# Side-chain changes in a nanobody against a bacterial signal peptidase

The target is a bacterial S26 family signal peptidase.

Target sequence: MRSRKYSGPRRNRRLAPAPVVLRRVNGNSMLPTLADGQLVVARQTRDLTVGDVVIVTHDGLEKIKRIEHHEGDLVYLLGDNPSESTDSRTLGWLPAKTISAKVIWPKLTT

Starting nanobody, numbered sequentially rather than by an antibody scheme: EVQLVESGGGLVQAGGSLGLSCSASGLTVSDYPNGWYRQAPGKQREFVARIFIDGDTDYADTVKGRFTISRDNAKNTVYLQMNSLKPEDTAVYYCSSLGPPPERYWGQGTLVTVSS

Predicted structure:
């Protein structure tokens, strides 16, 4: 996934929304939910819920996955397209801190 | 069936060192994140250390710099090296492996007592 960070100026830190980033999906691991080349907007937040689609960094690479389980400081992440996804099925539980943002646009259905 | 068996607990003086082992059967330790937790009498079980499949590690703040988790895949064993032990480290130590949900595995625990 190619990425471009966008962080607008903050005016009063207690009231400022979390920064958003624009990313382009690379690959087919999230089909049919997100297609290769599709743009997403993600919010850099720690407010994470099962079912969220998130941007993660693993081995220096950004990936997009869905939270299947979230327990404390650990997450279990899956791609929506199992045959094209390298995810927790082989990597196991991952640190929640590897999640940098959650996708907020486009609106995703489950 | 999965079994995790801790060993290496015992009595040690403050400032001393102790190594714990967790031998696994019925699972391959390199396929799962593995961790150590501890429970002192009358207290809730707390996280101590964890090693992920890729080899990254994580530690509770109270043990960082003193404890080291490691893994020997050939022996199917997870280790916790504990240095600079304090009386506050006295607890039953549990090994854990965290499989695909809902799978969680725990050992029976090994007692570590740190005397002043």
């Amino acid at each position: 996934m190619r990425s471009r960070k966008y962080s607008g100026p903050r005016r009063n830190r207690r009231l400022a929304p979390a920064p958003v980033v624009l990313r382009r999906v690379n690959g087919n691991s999230m089909l049919p939910t997100l297609a290769d080349g599709q743009l997403v907007v993600a919010r850099q937040t720690r407010d994470l819920t099962v079912g969220d689609v998130v941007i993660v960094t693993h081995d220096g690479l950004e990936k997009i996955k869905r939270i299947e389980h979230h327990e404390g400081d650990l997450v279990y992440l899956l791609g929506d397209n199992p045959s094209e996804s390298t995810d927790s099925r082989t990597l196991g539980w991952l640190p929640a801190k590897t999640i940098s943002a959650k996708v907020i646009w486009p609106k995703l259905t489950t | 069936e999965v079994q995790l068996v801790e060993s290496g607990g015992g009595l040690v003086q403050a400032g001393g060192s102790l190594g714990l082992s967790c031998s696994a059967s019925g699972l391959t330790v390199s396929d799962y994140p593995n961790g150590w937790y501890r429970q002192a009498p009358g207290k809730q079980r707390e996280f101590v250390a964890r090693i992920f499949i890729d080899g990254d590690t994580d530690y509770a703040d109270t043990v960082k710099g003193r404890f080291t988790i490691s893994r020997d895949n050939a022996k199917n064993t997870v280790y916790l090296q504990m240095n600079s032990l304090k009386p506050e480290d006295t607890a039953v130590y549990y090994c854990s492996s965290l499989g695909p949900p809902p799978e969680r595995y725990w050992g029976q625990g090994t007692l570590v007592t740190v005397s002043s």

None of these binders has been made or assayed, so all structures and binding effects are predictions.

## CDR3 and CDR2 around target Trp93

The first candidate changes binder Leu98 to Trp in CDR3, and the predicted effect is negative. Leucine rests against target Trp93, whereas the variant cannot be placed reliably on the target. The broad, rigid indole may fit this spot poorly.

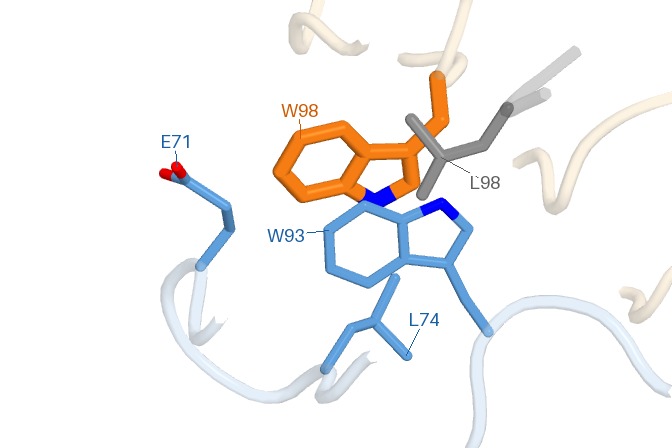
Leu98 to Trp, with the old side chain gray, the new one orange, and target Glu71, Leu74 and Trp93 blue. Throughout, dashed lines are the polar contacts of just the one model drawn; the description keeps to bonds found in a majority of the models.

Changing Pro100 to Ile, also in CDR3, is disfavored by the calculation. Proline only grazes target Tyr76, yet with isoleucine the binding mode becomes uncertain. Proline restricts the backbone, so its role may be to shape the loop.

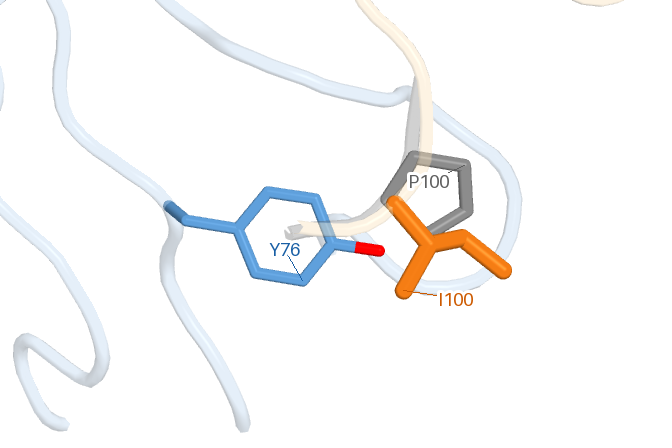
Pro100 to Ile beside target Tyr76.

In CDR2, Phe52 to Tyr has a positive predicted effect and becomes the running best. Either ring lies against target Leu74, Leu94 and Pro95. Tyrosine preserves this hydrophobic packing and adds a hydroxyl, but the contacts do not explain the gain.

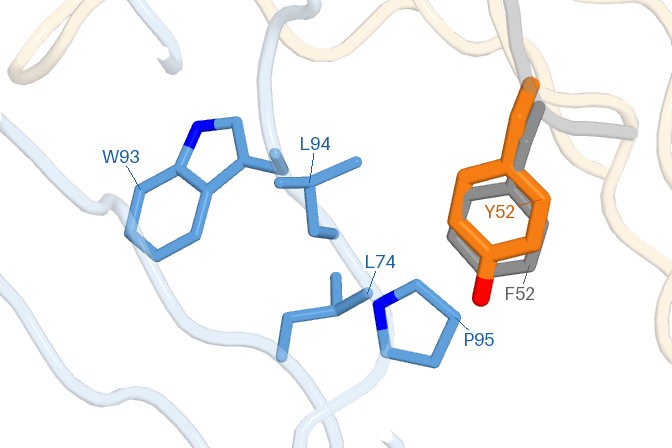
Phe52 to Tyr with target Leu74, Trp93, Leu94 and Pro95.

The next candidate, Arg104 to Glu in CDR3, is strongly disfavored. The arginine lightly touches target Glu71, and the variant has no dependable placement. Putting a negative charge near that acidic residue plausibly turns attraction into repulsion.

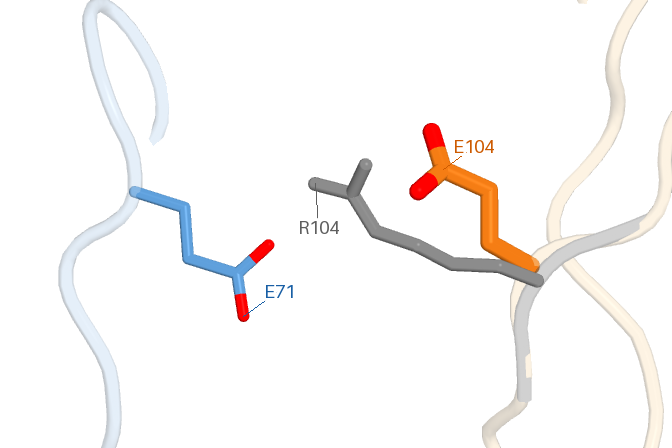
Arg104 to Glu, overlaid on the earlier pose, near target Glu71.

Together, Leu98 to Arg and Gly99 to Tyr have a large negative predicted effect. In the running best, Leu98 meets target Leu74 and Trp93, and the Gly99 backbone hydrogen-bonds to that tryptophan. The variant yields no convincing complex, and this candidate cannot show which change is responsible.

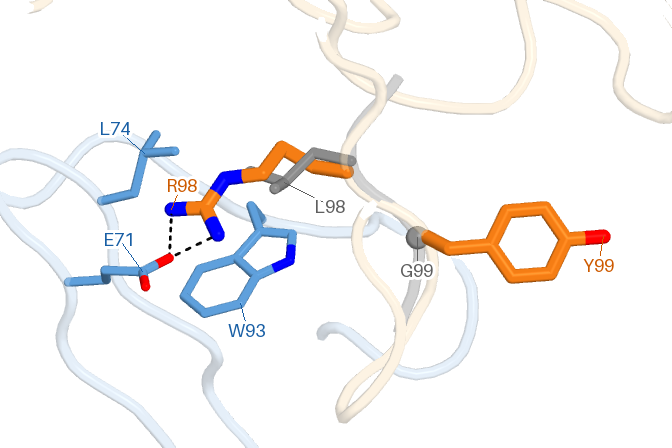
Leu98 to Arg and Gly99 to Tyr with target Glu71, Leu74 and Trp93.

Pro100 to Arg is heavily disfavored by the calculation. The proline's glancing contact with target Tyr76 gives way to an uncertain binding mode. Since both a hydrophobic and a charged replacement lose ground, the proline's hold on the backbone seems the likelier asset.

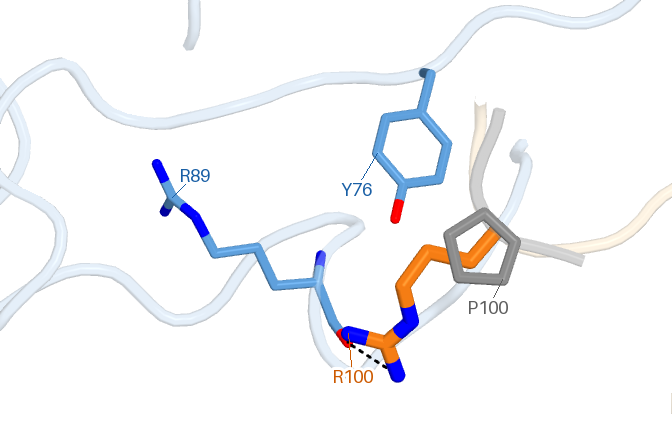
Pro100 to Arg near target Tyr76 and Arg89.

## The surface from target Asp73 to Trp93

Pairing Arg50 to Met in CDR2 with Arg104 to Tyr gives a negative predicted effect. Binder Arg50 forms a salt bridge with target Asp73 and leans on target Leu74, while binder Arg104 brushes target Glu71. The variant has no clear placement. Each change removes a positive charge near an acid, so either or both could matter.

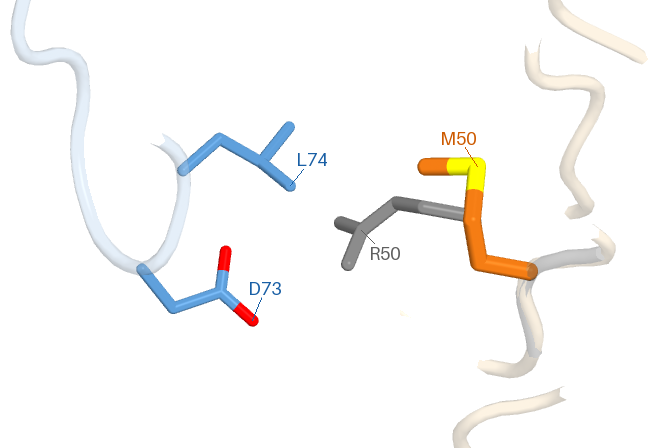
Arg50 to Met, overlaid on the earlier pose, with target Asp73 and Leu74.

On its own, Arg50 to Thr is strongly disfavored, and no reliable complex emerges. Short, neutral threonine cannot form the salt bridge to target Asp73 and probably falls short of target Leu74.

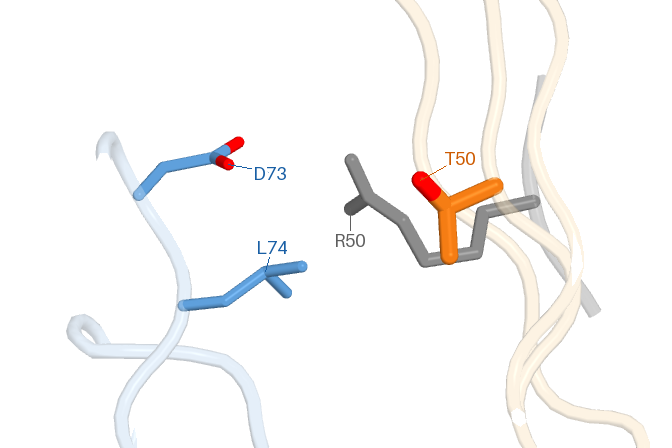
Arg50 to Thr beside target Asp73 and Leu74.

In CDR1, Pro33 to Ala is favored by the calculation and joins Tyr52 in the running best. Proline sits against target Trp93, whereas alanine makes no consistent contact, so the contacts do not account for the improvement. Removing the ring may let neighboring binder residues settle more comfortably.

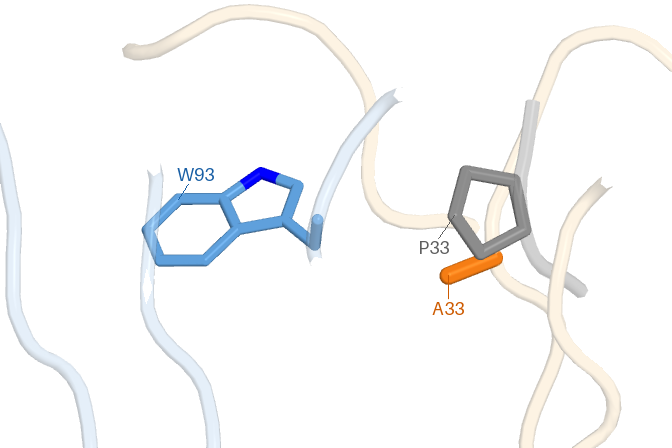
Pro33 to Ala near target Trp93.

For Leu98 to Phe combined with Gly99 to Lys, the predicted effect is strongly negative. The original residues engage target Trp93 through packing and a backbone hydrogen bond, and their replacements leave the binding mode unresolved. An aromatic ring at 98, a side chain at 99, or both may disturb that fit.

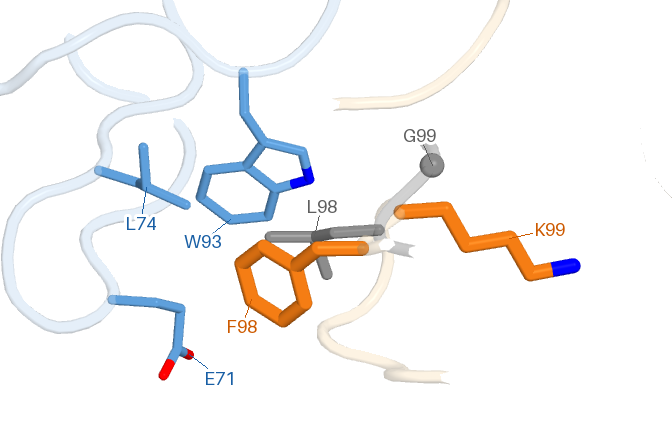
Leu98 to Phe and Gly99 to Lys with target Glu71, Leu74 and Trp93.

Changing Ala33 to Ser is about neutral in the calculation, so alanine stays. Serine just reaches target Trp93, where alanine has no lasting contact. The position appears to accept either small residue, with little to gain from a hydroxyl.

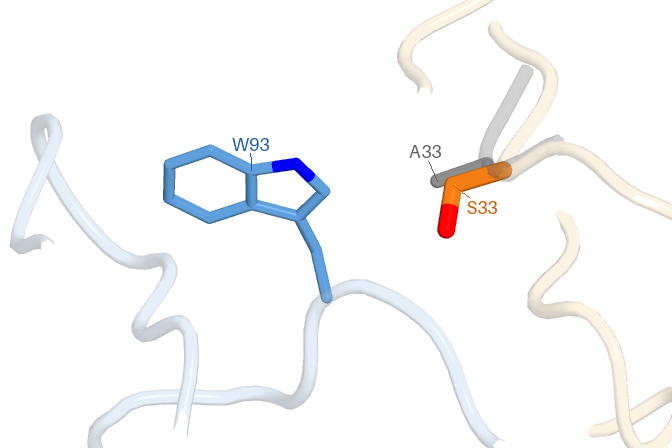
Ala33 to Ser beside target Trp93.

Arg50 to Gly has a large negative predicted effect. Glycine removes the whole side chain that meets target Asp73 and Leu74, and the nanobody finds no definite placement. As with threonine, losing arginine's charge and reach is a likely cause.

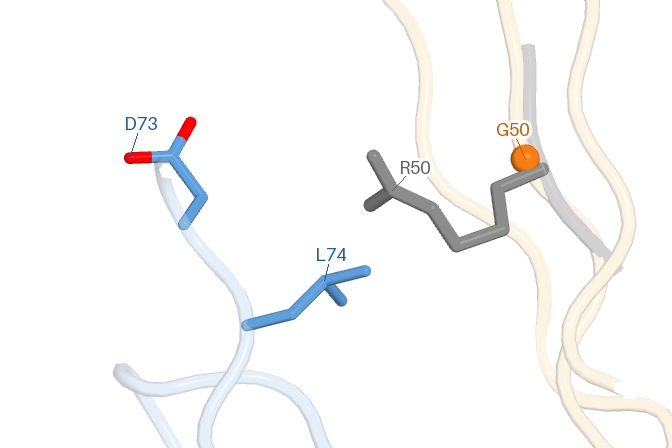
Arg50 to Gly with target Asp73 and Leu74.

## The CDR2 flank and the target's acidic residues

With Asp54 to Leu in CDR2, predicted binding is essentially unchanged, and the running best keeps aspartate. Aspartate skims target His58, while leucine nestles against target His58 and Leu91. Added packing does not necessarily improve a design.

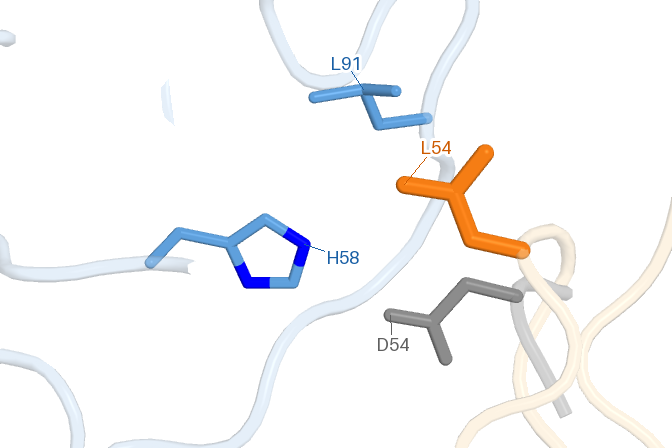
Asp54 to Leu near target His58 and Leu91.

The next candidate combines binder Asp58 to Asn in CDR2 with Leu98 to Arg. Its predicted effect is positive, and both changes enter the running best. Asp58 has a salt bridge to target Lys97 but lies close to the like charge of target Asp73. Neutral asparagine gives up that bridge, touches Asp73 only lightly and presumably eases the repulsion. Arg98 keeps leucine's packing against target Trp93, also lies against target Leu74, and adds a salt bridge to target Glu71.

Elsewhere, binder Ala33 now meets target Leu74, and binder Arg50 packs against target Asp73. Binder Tyr52 gains a hydrogen bond to that aspartate while losing contact with target Leu94. Neither change is tried alone, so the credit belongs to the pair. The result does suggest that Tyr99 is the main liability in the earlier candidate carrying Arg98.

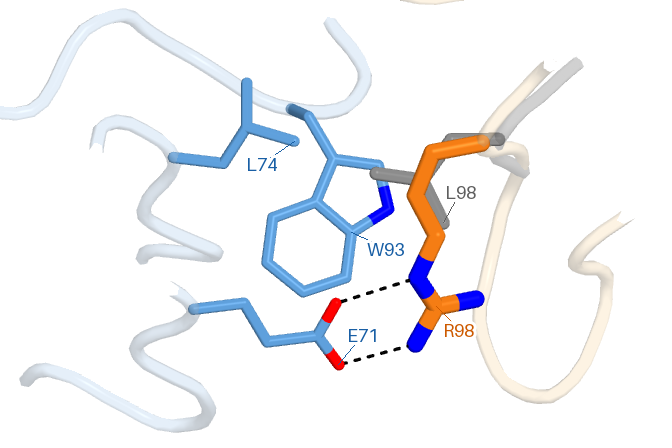
Leu98 to Arg with target Glu71, Leu74 and Trp93.

## Loop contacts at target Tyr76, Trp93 and Leu74

In CDR3, Pro101 to Leu is strongly disfavored by the calculation. Proline fits against target His69, Tyr76 and Trp93, while leucine retains His69 and Trp93 but loses Tyr76. The compact ring probably suits this aromatic cluster and may also steady the loop.

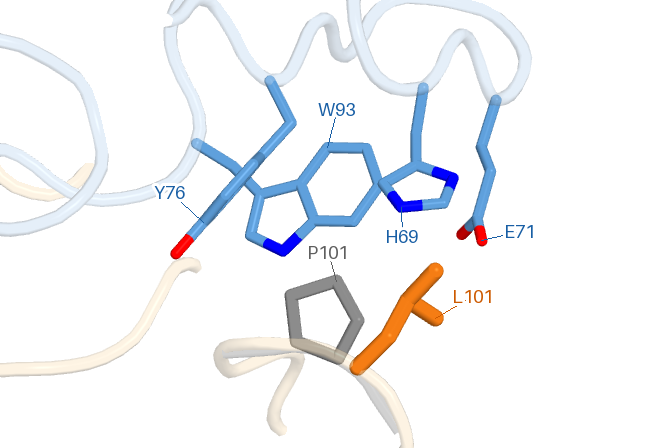
Pro101 to Leu among target His69, Glu71, Tyr76 and Trp93.

For Gly99 to Arg, the predicted effect is sharply negative. Glycine hydrogen-bonds through its backbone to target Trp93, and the variant cannot be positioned with confidence. Here position 99 changes alone, suggesting that the loop needs glycine's small size or backbone freedom.

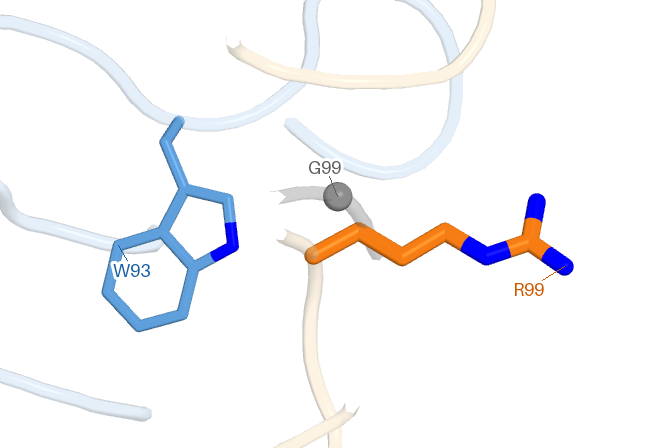
Gly99 to Arg beside target Trp93.

Arg50 to Phe is disfavored by a wide margin. Arginine packs against target Asp73 and Leu74 and pairs with the aspartate's charge, whereas phenylalanine gives no trustworthy complex. Hydrophobic bulk apparently cannot stand in for the salt bridge.

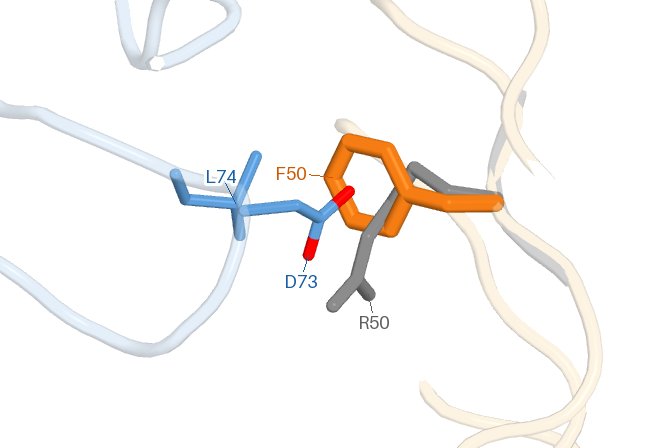
Arg50 to Phe, overlaid on the earlier pose, with target Asp73 and Leu74.

Changing Tyr52 to Ile has a strongly negative predicted effect. Tyrosine hydrogen-bonds to target Asp73 and lies against it and target Leu74 and Pro95. With isoleucine the placement is uncertain, perhaps because a short, branched chain offers neither the flat ring nor the hydroxyl.

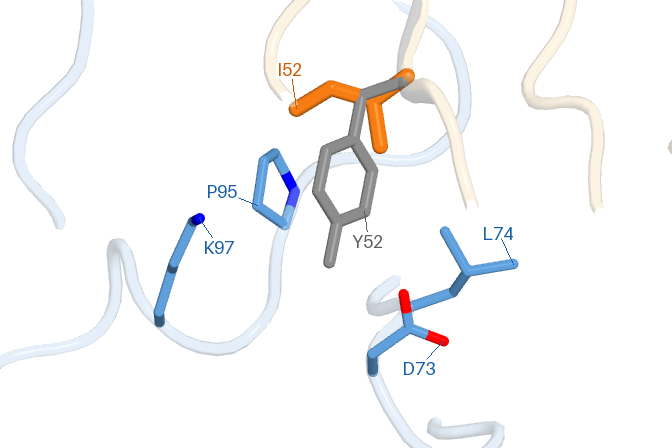
Tyr52 to Ile, overlaid on the earlier pose, with target Asp73, Leu74, Pro95 and Lys97.

## The interface as a whole

The best design overall carries Pro33 to Ala, Phe52 to Tyr, Asp58 to Asn and Leu98 to Arg. The calculation strongly favors it over the starting nanobody, with moderate confidence in the modelled interface.

Final sequence: EVQLVESGGGLVQAGGSLGLSCSASGLTVSDYANGWYRQAPGKQREFVARIYIDGDTNYADTVKGRFTISRDNAKNTVYLQMNSLKPEDTAVYYCSSRGPPPERYWGQGTLVTVSS

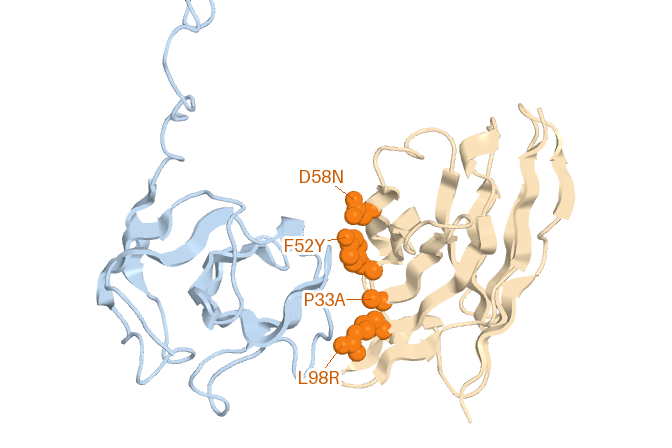
The final complex, with the target pale blue, the binder pale orange and side chains that differ from the start as orange spheres.

The predictions favor a binder that packs around target Leu74 and Trp93 while offering positive charge to the nearby acids. Binder Arg50 pairs with target Asp73, and binder Arg98 and Arg104 with target Glu71. They also favor an aromatic ring at binder position 52, preferably tyrosine, a small residue at 33, and neutral Asn58 in combination with Arg98. CDR3 fares best with Gly99 bonding to target Trp93, Pro100 retained, and Pro101 against the target's aromatic cluster.

Other modelled contacts remain unprobed: binder Phe47 in the framework against target Asp73, binder Ile53 against target Gly92, and a salt bridge from binder Asp56 and a backbone hydrogen bond from binder Thr57 to target Lys97.

The predictions argue against replacing Arg50, putting an acid at 104 or tryptophan at 98, removing the ring at 52, or altering the binder's glycine and prolines from 99 to 101.